# Reading an Antibody Interface, One Mutation at a Time

Our target is a large polyvalent protein associated domain-containing protein from Bacillota.

Target sequence: MLKMLIRMDEKKITEEKTYKLESVYRTLDNLFAKYGLVRMEDASGARVYRDSGNENDFAYFGIITNGLKRQTWFMDNALEWVFYESDDFLDDPNDFDEEDFLKHYREKMAMRA

Starting antibody Fv, heavy chain (HC) and light chain (LC), each numbered sequentially: VH: EVQLQESGPSLVKPSQTLSLTCSVTGDKKKSLFESWIRKFPGNKLEYMGYISGDDQAKYHPSLKSRISITRDTSKNQYYLQLNSVTTEDTATYYCARRMRIYWGQGTSVTVSS VL: DIVLTQSPATLSVTPGDSVSLSCRASQSIYDVVHWYQQKSHESPRLLIKYAAYDLSGIPSRFSGSGSGTDFTLSINSVETEDFGMYFCQQSYPGPRTFGGGTKLEIK

Computed backbone of the complex, before any changes:
């Protein structure tokens, strides 16, 4: 199973007023829905998008990732961005490998500066 | 740690069926994607096909008429059958999980009379 | 099928050299390209995914770059354990395909 967790810095977005919080999350929801990736409920309140069992879902997460890492509205205002990979078809939290995409791509941006 | 091991004959005669087994050991559950890849003499890699969580198999178009990929989740085993082999099917055969992260050790198969 | 063309076919270097391996796609692959290393008598190992995402447990001397149709695997200061075959792979669109490989060998 594949899933991607995103949490925006909601306090920062609301206080700075550059973007509407609802529009930010609607943009994310629409982006993942475009590729058929399923939004899940998460106990933490974060946005979680899982694979749909489609053969191309790994590539779809890649397309989304390569798009989001270039977006200032996302990279400046994200709080968490984590990719989870599991061997199992079932959603077992003990079977996931975790990758902190936010830390990785922020470090890449800093190296270019 | 998940480990994959291919097993089967190392020598097969032309026109016969090549049958290989991939055995998975370690901390494992049902895999969402189990793939077969082969490496020809001269280091060319070919993605042969995979089986998904819904037991749907997809094959490279050049092999579709003579390949079968199946699994037995109760045994943690995955199977490759390649019908009507020729000397051009001589290769090292690998099973892989998550489409690319976990590869078996490979098994060398020679097709010769 | 998407054709991935890797160059050079063979790269002869001395340990400590820095090198770049090229992978060119026959059409846009949305930067969804992955790099594998295969040493002699070993299974392939994933080094880089999504063109430039560095995987945990892979030495920091390996990095990926590129976009569109042109992708590069870079190795800063080659070590003796790095000799072997390197493959790029695409997973979308169409059937998954591999490049022809680059052999990294000692000079």
């Amino acid at each position: 199973m594949l899933k991607m967790l995103i949490r925006m810095d909601e306090k920062k977005i609301t206080e700075e007023k550059t973007y509407k919080l609802e529009s930010v999350y609607r943009t994310l929801d629409n982006l993942f829905a475009k590729y058929g990736l399923v939004r899940m409920e998460d106990a933490s309140g974060a946005r979680v998008y899982r694979d749909s069992g489609n053969e191309n879902d790994f590539a779809y997460f890649g397309i989304i990732t390569n798009g989001l890492k270039r977006q200032t509205w996302f990279m400046d205002n994200a709080l968490e961005w984590v990719f989870y990979e599991s061997d199992d078809f079932l959603d077992d939290p003990n079977d996931f490998d975790e990758e902190d995409f936010l830390k990785h791509y922020r470090e890449k941006m800093a190296m270019r500066a | 740690e998940v480990q994959l091991q291919e097993s089967g004959p190392s020598l097969v005669k032309p026109s016969q069926t090549l049958s290989l087994t991939c055995s998975v050991t370690g901390d494992k559950k049902k895999s969402l994607f189990e793939s077969w890849i082969r490496k020809f003499p001269g280091n060319k890699l070919e993605y042969m096909g995979y089986i998904s969580g819904d037991d749907q198999a997809k094959y490279h178009p050049s092999l579709k008429s003579r390949i079968s990929i199946t699994r037995d989740t109760s045994k943690n085993q995955y199977y490759l059958q390649l019908n009507s082999v020729t000397t051009e099917d001589t290769a090292t055969y690998y099973c892989a999980r998550r489409m690319r992260i976990y590869w078996g050790q490979g098994t060398s198969v020679t097709v010769s009379s | 099928d998407i054709v991935l063309t890797q160059s050079p076919a063979t790269l002869s270097v001395t340990p400590g050299d820095s090198v770049s391996l090229s992978c060119r796609a026959s059409q846009s692959i949305y930067d969804v390209v992955h790099w594998y290393q295969q040493k002699s008598h070993e299974s392939p190992r994933l080094l880089i995914k999504y063109a430039a995402y560095d995987l945990s447990g892979i030495p920091s001397r390996f990095s990926g770059s590129g976009s569109g149709t042109d992708f590069t695997l870079s190795i800063n200061s080659v070590e003796t354990e790095d000799f072997g075959m390197y493959f790029c792979q695409q997973s979308y669109p169409g059937p998954r395909t591999f490049g022809g490989g680059t052999k990294l060998e000692i000079k």

The structures are modelled, and every effect on binding I describe is a computed estimate, not a laboratory measurement.

## HC CDR-H1 and LC CDR-L2

We begin in CDR-H1 with HC Ser31 to Lys. Toward the target, this mutant is predicted to be by far the weaker binder, so the working design stays as it is. Ser31 sits near target Asp87 with very little contact. With lysine there, the model no longer settles on a reliable placement. Opposite charges should attract, so charge alone doesn't explain the loss; the longer side chain may simply fit poorly.

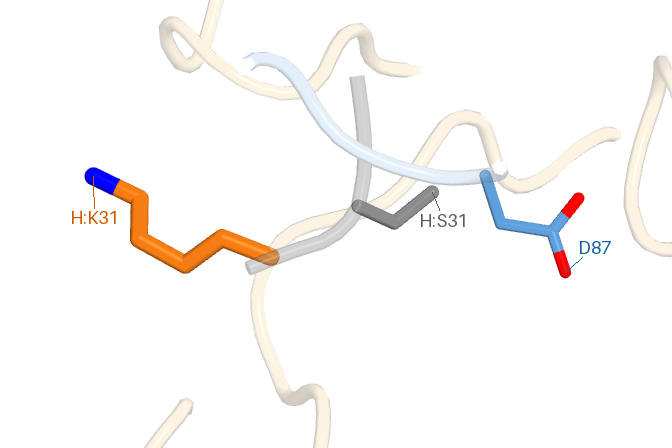
HC Ser31 to Lys near target Asp87, with the old side chain in gray, the new one in orange and the target's residues in blue. The close-ups each come from a single predicted structure, whose polar contacts are dashed; a bond that most other predictions lack is treated as absent in the text.

Across in CDR-L2, the next mutation is LC Tyr53 to Arg. The mutant is predicted to engage the target much less tightly than the working design does, and it is dropped. Tyr53 lies against target Glu99, Phe101, His104 and Tyr105. The arginine version has no dependable modelled position, so its contacts can't be read. The likely cost is the aromatic ring, which suited this largely aromatic group.

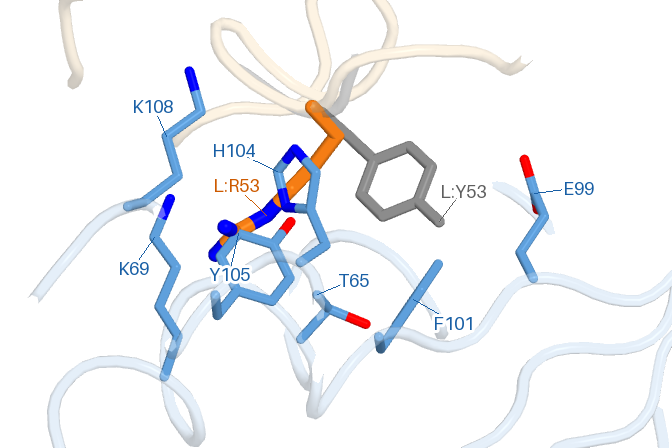
LC Tyr53 to Arg, laid onto the earlier design's pose, with target Glu99, Phe101, His104 and Tyr105 among the residues drawn.

## The third loops: CDR-H3 and CDR-L3

In CDR-H3 we meet HC Arg98 to Lys. According to the prediction, this makes the binder no better or worse at holding the target, and the working design keeps its arginine. Arg98 forms a salt bridge with target Asp87; Lys98 forms one with Asp87 and another with Asp97. Both side chains are positively charged, which probably matters more here than which of the two is present.

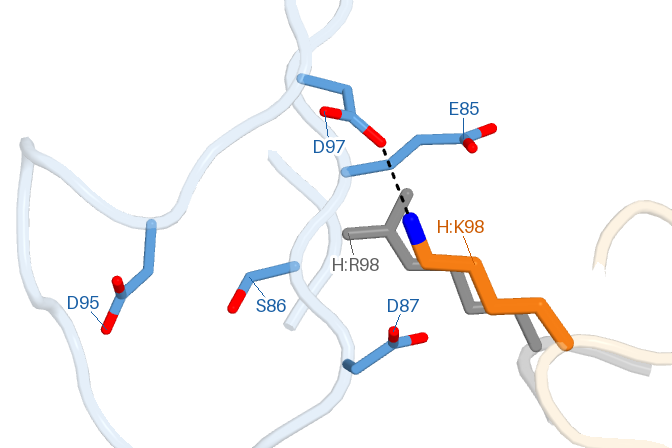
HC Arg98 to Lys, with target Asp87 and Asp97 among the residues drawn.

The next mutant carries two mutations, HC Tyr102 to Glu in CDR-H3 and LC Tyr92 to Asn in CDR-L3. Toward the target it is predicted to be far weaker than the working design, which is kept. Tyr102 rests against target Asp87, while Tyr92 covers Asn56, Ala59, Tyr60 and Ile63. Neither replacement is placed reliably. Glutamate could bring negative charge toward Asp87, and asparagine gives up an aromatic ring, but this pair can't tell us which change does the damage.

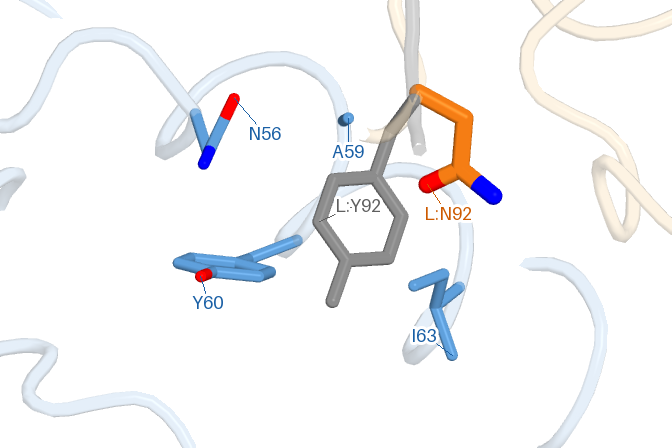
LC Tyr92 to Asn, laid onto the earlier design's pose, with target Asn56, Ala59, Tyr60 and Ile63.

## LC CDR-L1, then HC CDR-H2 and CDR-H1

Now CDR-L1, and LC Val32 to Tyr. The mutant is expected to engage the target far less tightly than the working design does, so valine stays. Val32 nestles against target Ala59, Gly62 and Ile63. The tyrosine has no trustworthy modelled placement. A plausible reading is size: a small side chain fits against this surface, and a much larger one may not.

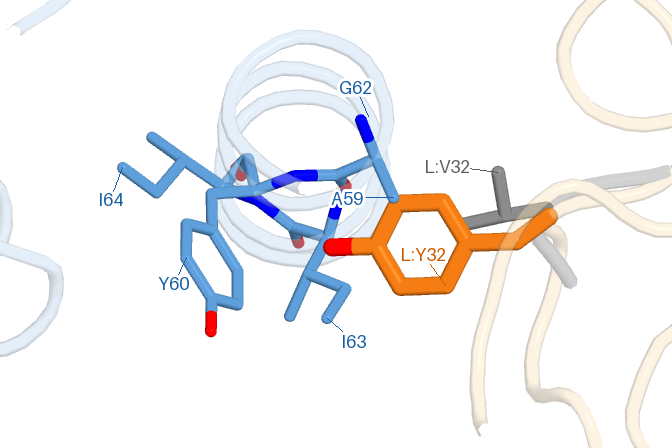
LC Val32 to Tyr, laid onto the earlier design's pose, with target Ala59, Gly62 and Ile63 among the residues drawn.

In CDR-H2 the mutation is HC Gly53 to Tyr. The prediction makes this binder better at holding the target, and Tyr53 is carried forward. Glycine, with no side chain, only skims target Phe89. Tyrosine lies against it, and nearby HC Ser31 gains a side-chain hydrogen bond to the backbone of Asp87. The added ring-to-ring contact probably contributes.

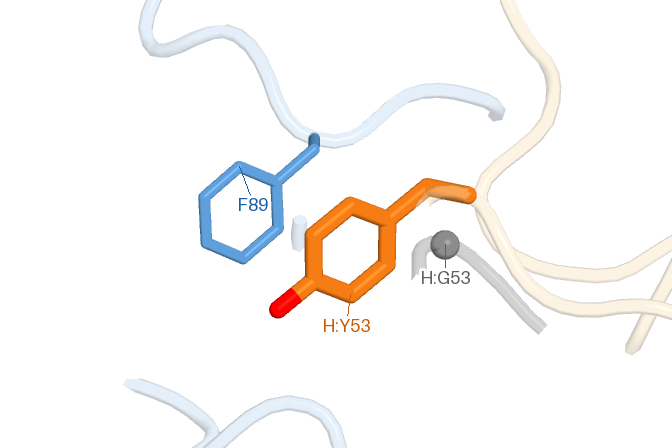
HC Gly53 to Tyr beside target Phe89.

Back in CDR-H1, we have HC Leu32 to Tyr. Toward the target, this mutant is predicted to be neither stronger nor weaker, and the working design retains leucine. Leu32 touches target Asp88 and Phe89. Tyr32 reaches Met1, Asp51, Gly53 and Phe89, and hydrogen-bonds to Arg50 and Asp51. The backbone-to-backbone bond with Asp87 survives, but HC Lys58 loses its contact with Glu55. Perhaps the gains and that loss offset each other.

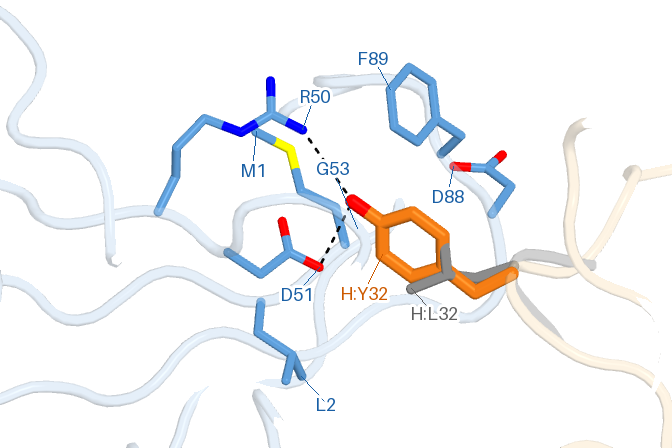
HC Leu32 to Tyr, with target Met1, Arg50, Asp51 and Phe89 among the residues drawn.

## The middle of the LC surface

We return to CDR-L3 for LC Tyr92 to Gln, this time alone. The mutant is predicted to engage the target far less tightly than the working design does, and it goes no further. Tyr92 spans target Asn56, Ala59, Tyr60 and Ile63, whereas the glutamine can't be placed with confidence. Glutamine is polar and has no ring, so the loss of aromatic contact is a reasonable suspect. The result shows that this position is sensitive by itself, though it doesn't clear HC Tyr102 to Glu in the earlier pair.

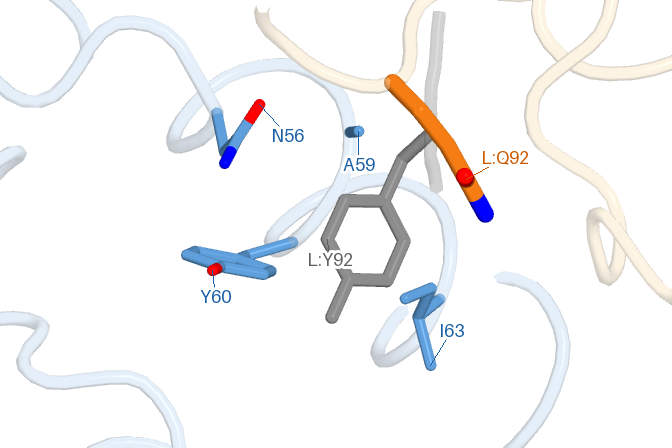
LC Tyr92 to Gln, laid onto the earlier design's pose, with target Asn56, Ala59, Tyr60 and Ile63.

In CDR-L1, the mutation is LC His34 to Trp. According to the prediction, it makes the binder worse at holding the target, and histidine remains. Both side chains lie against target Phe58, so the local contact survives. What disappears is on the other chain: HC Lys58 loses its packing and its salt bridge with Glu55. That lost charge pairing may account for the drop, but the contacts don't show how the tryptophan causes it.

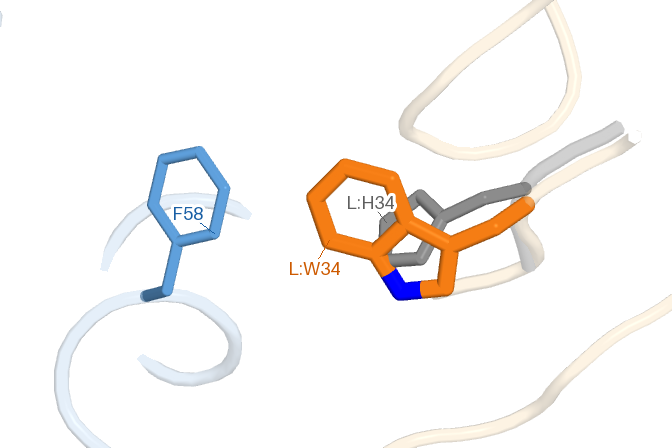
LC His34 to Trp beside target Phe58.

Next comes a framework residue that touches the target, with LC Lys49 to Asn. Toward the target, the mutant is predicted to be much the weaker binder, so lysine stays. Lys49 forms salt bridges with target Glu85 and Glu99. Asn49 instead sits against Phe58, and LC Tyr53 picks up a hydrogen bond to Glu99. That new bond evidently doesn't compensate, probably because asparagine has no positive charge to offer the two glutamates.

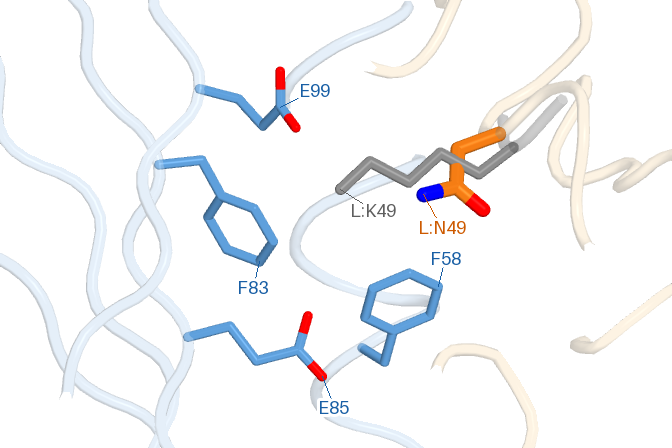
LC Lys49 to Asn, with target Phe58, Glu85 and Glu99 among the residues drawn.

The same position gives us LC Lys49 to His. This binder is also modelled as engaging the target far less tightly than the working design does, and it is set aside. The salt bridges to Glu85 and Glu99 are again what is at stake, and the histidine has no reliable placement. Histidine is mostly neutral near physiological pH, so the inference from asparagine holds: this spot seems to need a dependable positive charge.

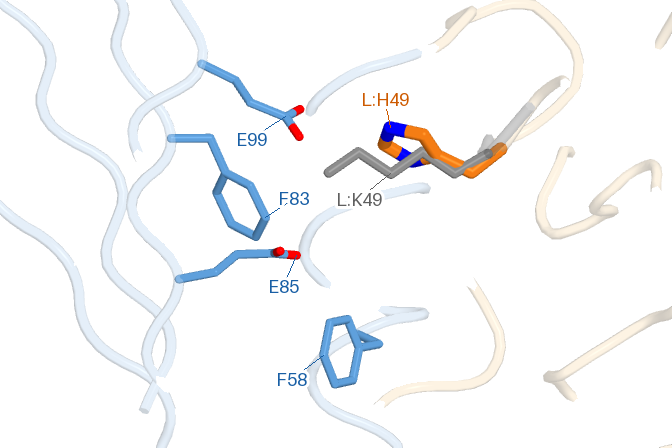
LC Lys49 to His, with target Phe58, Glu85 and Glu99 among the residues drawn.

## HC CDR-H1 and LC CDR-L2 again

In CDR-H1, consider HC Phe33 to Asn. The prediction makes this binder far worse at holding the target, and phenylalanine is kept. Phe33 lies against target Asn54 and Glu55; the asparagine finds no dependable position. Asparagine is smaller and lacks the ring, so lost contact area is the likely problem.

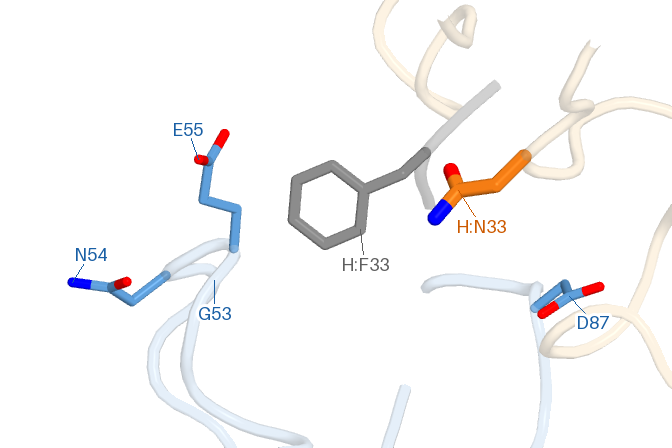
HC Phe33 to Asn, with target Asn54 and Glu55 among the residues drawn.

In CDR-L2, the mutation is LC Ala52 to Asp. Toward the target, this mutant is predicted to be the stronger binder, and Asp52 joins the working design. Alanine makes only slight contact with target Lys69, His104 and Lys108. Aspartate forms a salt bridge with Lys69 and a hydrogen bond to Tyr105, while its backbone hydrogen-bonds to His104. LC Tyr50 also gains contact with Phe61. A negative charge beside target lysines is the simplest explanation.

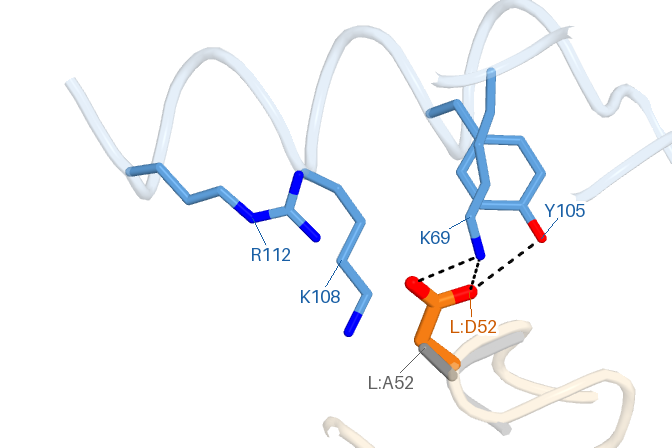
LC Ala52 to Asp, with target Lys69, Tyr105 and Lys108 among the residues drawn.

Two residues earlier in the chain is LC Tyr50 to Gly. The mutant is expected to engage the target far less tightly than the working design does, so tyrosine stays. Its side chain hydrogen-bonds to the backbone of target Phe58 and covers Phe58, Phe61, Gly62, Thr65 and Phe101. Glycine keeps no lasting contact. Elsewhere, HC Arg98 loses its salt bridge with Asp97 and its hydrogen bond to the backbone of Glu85, and LC Val32 loses Gly62. Removing the whole aromatic side chain is probably the root of it.

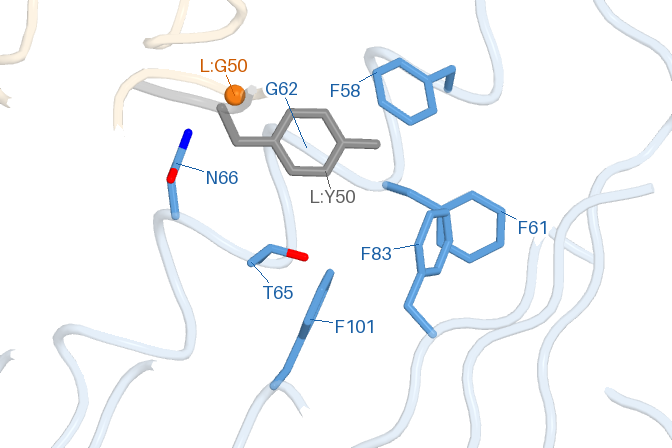
LC Tyr50 to Gly, with target Phe58, Phe61, Gly62, Thr65 and Phe101 among the residues drawn.

## HC CDR-H3 and CDR-H2

This CDR-H3 mutant has two mutations, HC Met99 to His and HC Arg100 to Leu. According to the prediction, the pair makes the binder better at holding the target, and both are carried forward. Met99 touches target Phe58; His99 touches Phe58 and Leu2. Position 100 has no lasting target contact before or after. HC Tyr102 trades its packing against Asp87 for a hydrogen bond to Asp97. The wider contact at position 99 may help, but the two mutations aren't tested separately.

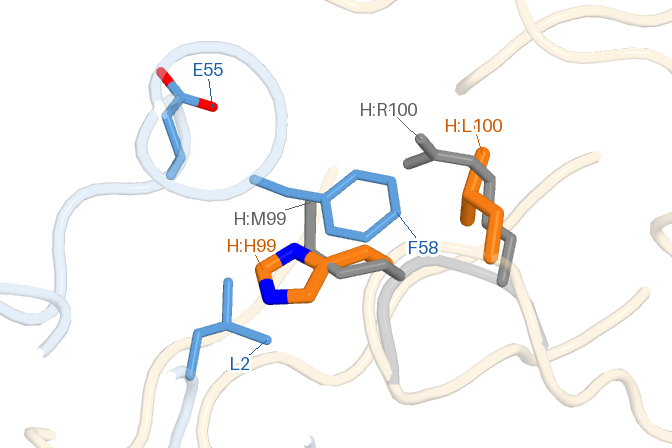
HC Met99 to His and HC Arg100 to Leu, with target Leu2, Glu55 and Phe58.

In CDR-H2 we have HC Tyr50 to Phe. Toward the target, the mutant is predicted to be neither stronger nor weaker, and tyrosine stays. Both rings lie against target Glu55. Nearby, HC Leu32 swaps its backbone bond with Asp87 and its contact with Phe89 for packing against Asp87, and HC Phe33 loses Asn54. The tyrosine's hydroxyl is apparently dispensable here.

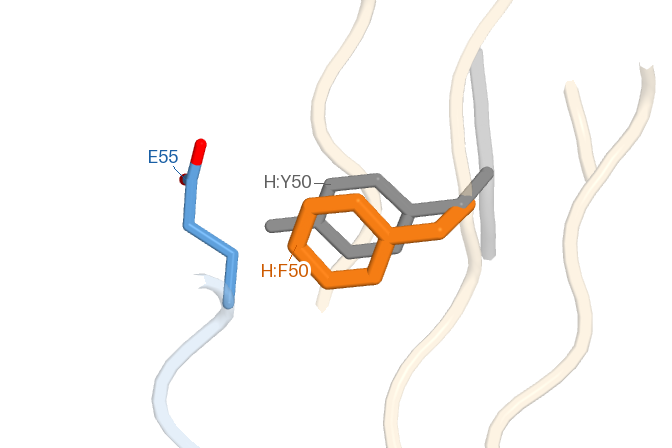
HC Tyr50 to Phe beside target Glu55.

## The complete interface

The best design overall combines HC Gly53 to Tyr, LC Ala52 to Asp, HC Met99 to His and HC Arg100 to Leu. It is predicted to bind far better than the starting antibody.

Final design, HC and LC: VH: EVQLQESGPSLVKPSQTLSLTCSVTGDKKKSLFESWIRKFPGNKLEYMGYISYDDQAKYHPSLKSRISITRDTSKNQYYLQLNSVTTEDTATYYCARRHLIYWGQGTSVTVSS VL: DIVLTQSPATLSVTPGDSVSLSCRASQSIYDVVHWYQQKSHESPRLLIKYADYDLSGIPSRFSGSGSGTDFTLSINSVETEDFGMYFCQQSYPGPRTFGGGTKLEIK

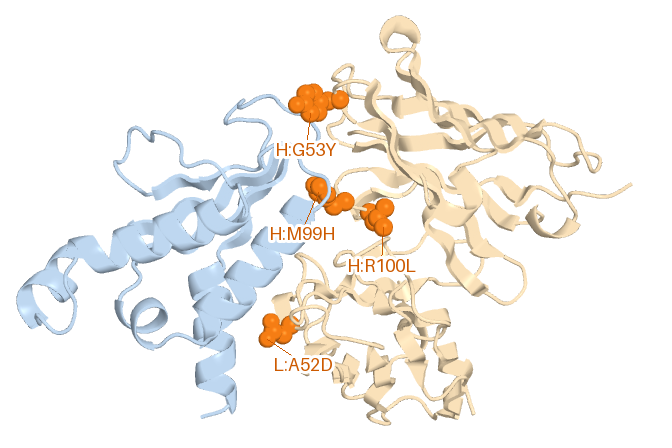
The whole final complex, with the target in pale blue, the binder in pale orange and the side chains that differ from the start as orange spheres.

## What this target wants from a binder

The predictions favor aromatic side chains at LC Tyr50, Tyr53 and Tyr92, set against the target's helices and Phe101, and at HC Phe33, beside Asn54 and Glu55. HC Tyr53 adds a useful ring against Phe89. At HC position 50, either tyrosine or phenylalanine serves.

They also favor matched charge. LC Lys49 answers Glu85 and Glu99, HC position 98 accepts arginine or lysine facing Asp87, and LC Asp52 answers Lys69. Yet HC Ser31 to Lys warns that a favorable charge isn't enough if the side chain doesn't suit its place.

Size matters too. LC Val32 is best left small, and LC His34 is preferred over tryptophan. HC Leu32 tolerates tyrosine without gaining from it.

What to avoid, then, is stripping rings from the aromatic positions, removing the charge at LC Lys49 or crowding LC Val32. Two doubts remain: the benefit of HC His99 and Leu100 belongs to the pair, and the harm from HC Tyr102 to Glu was never separated from the loss of LC Tyr92.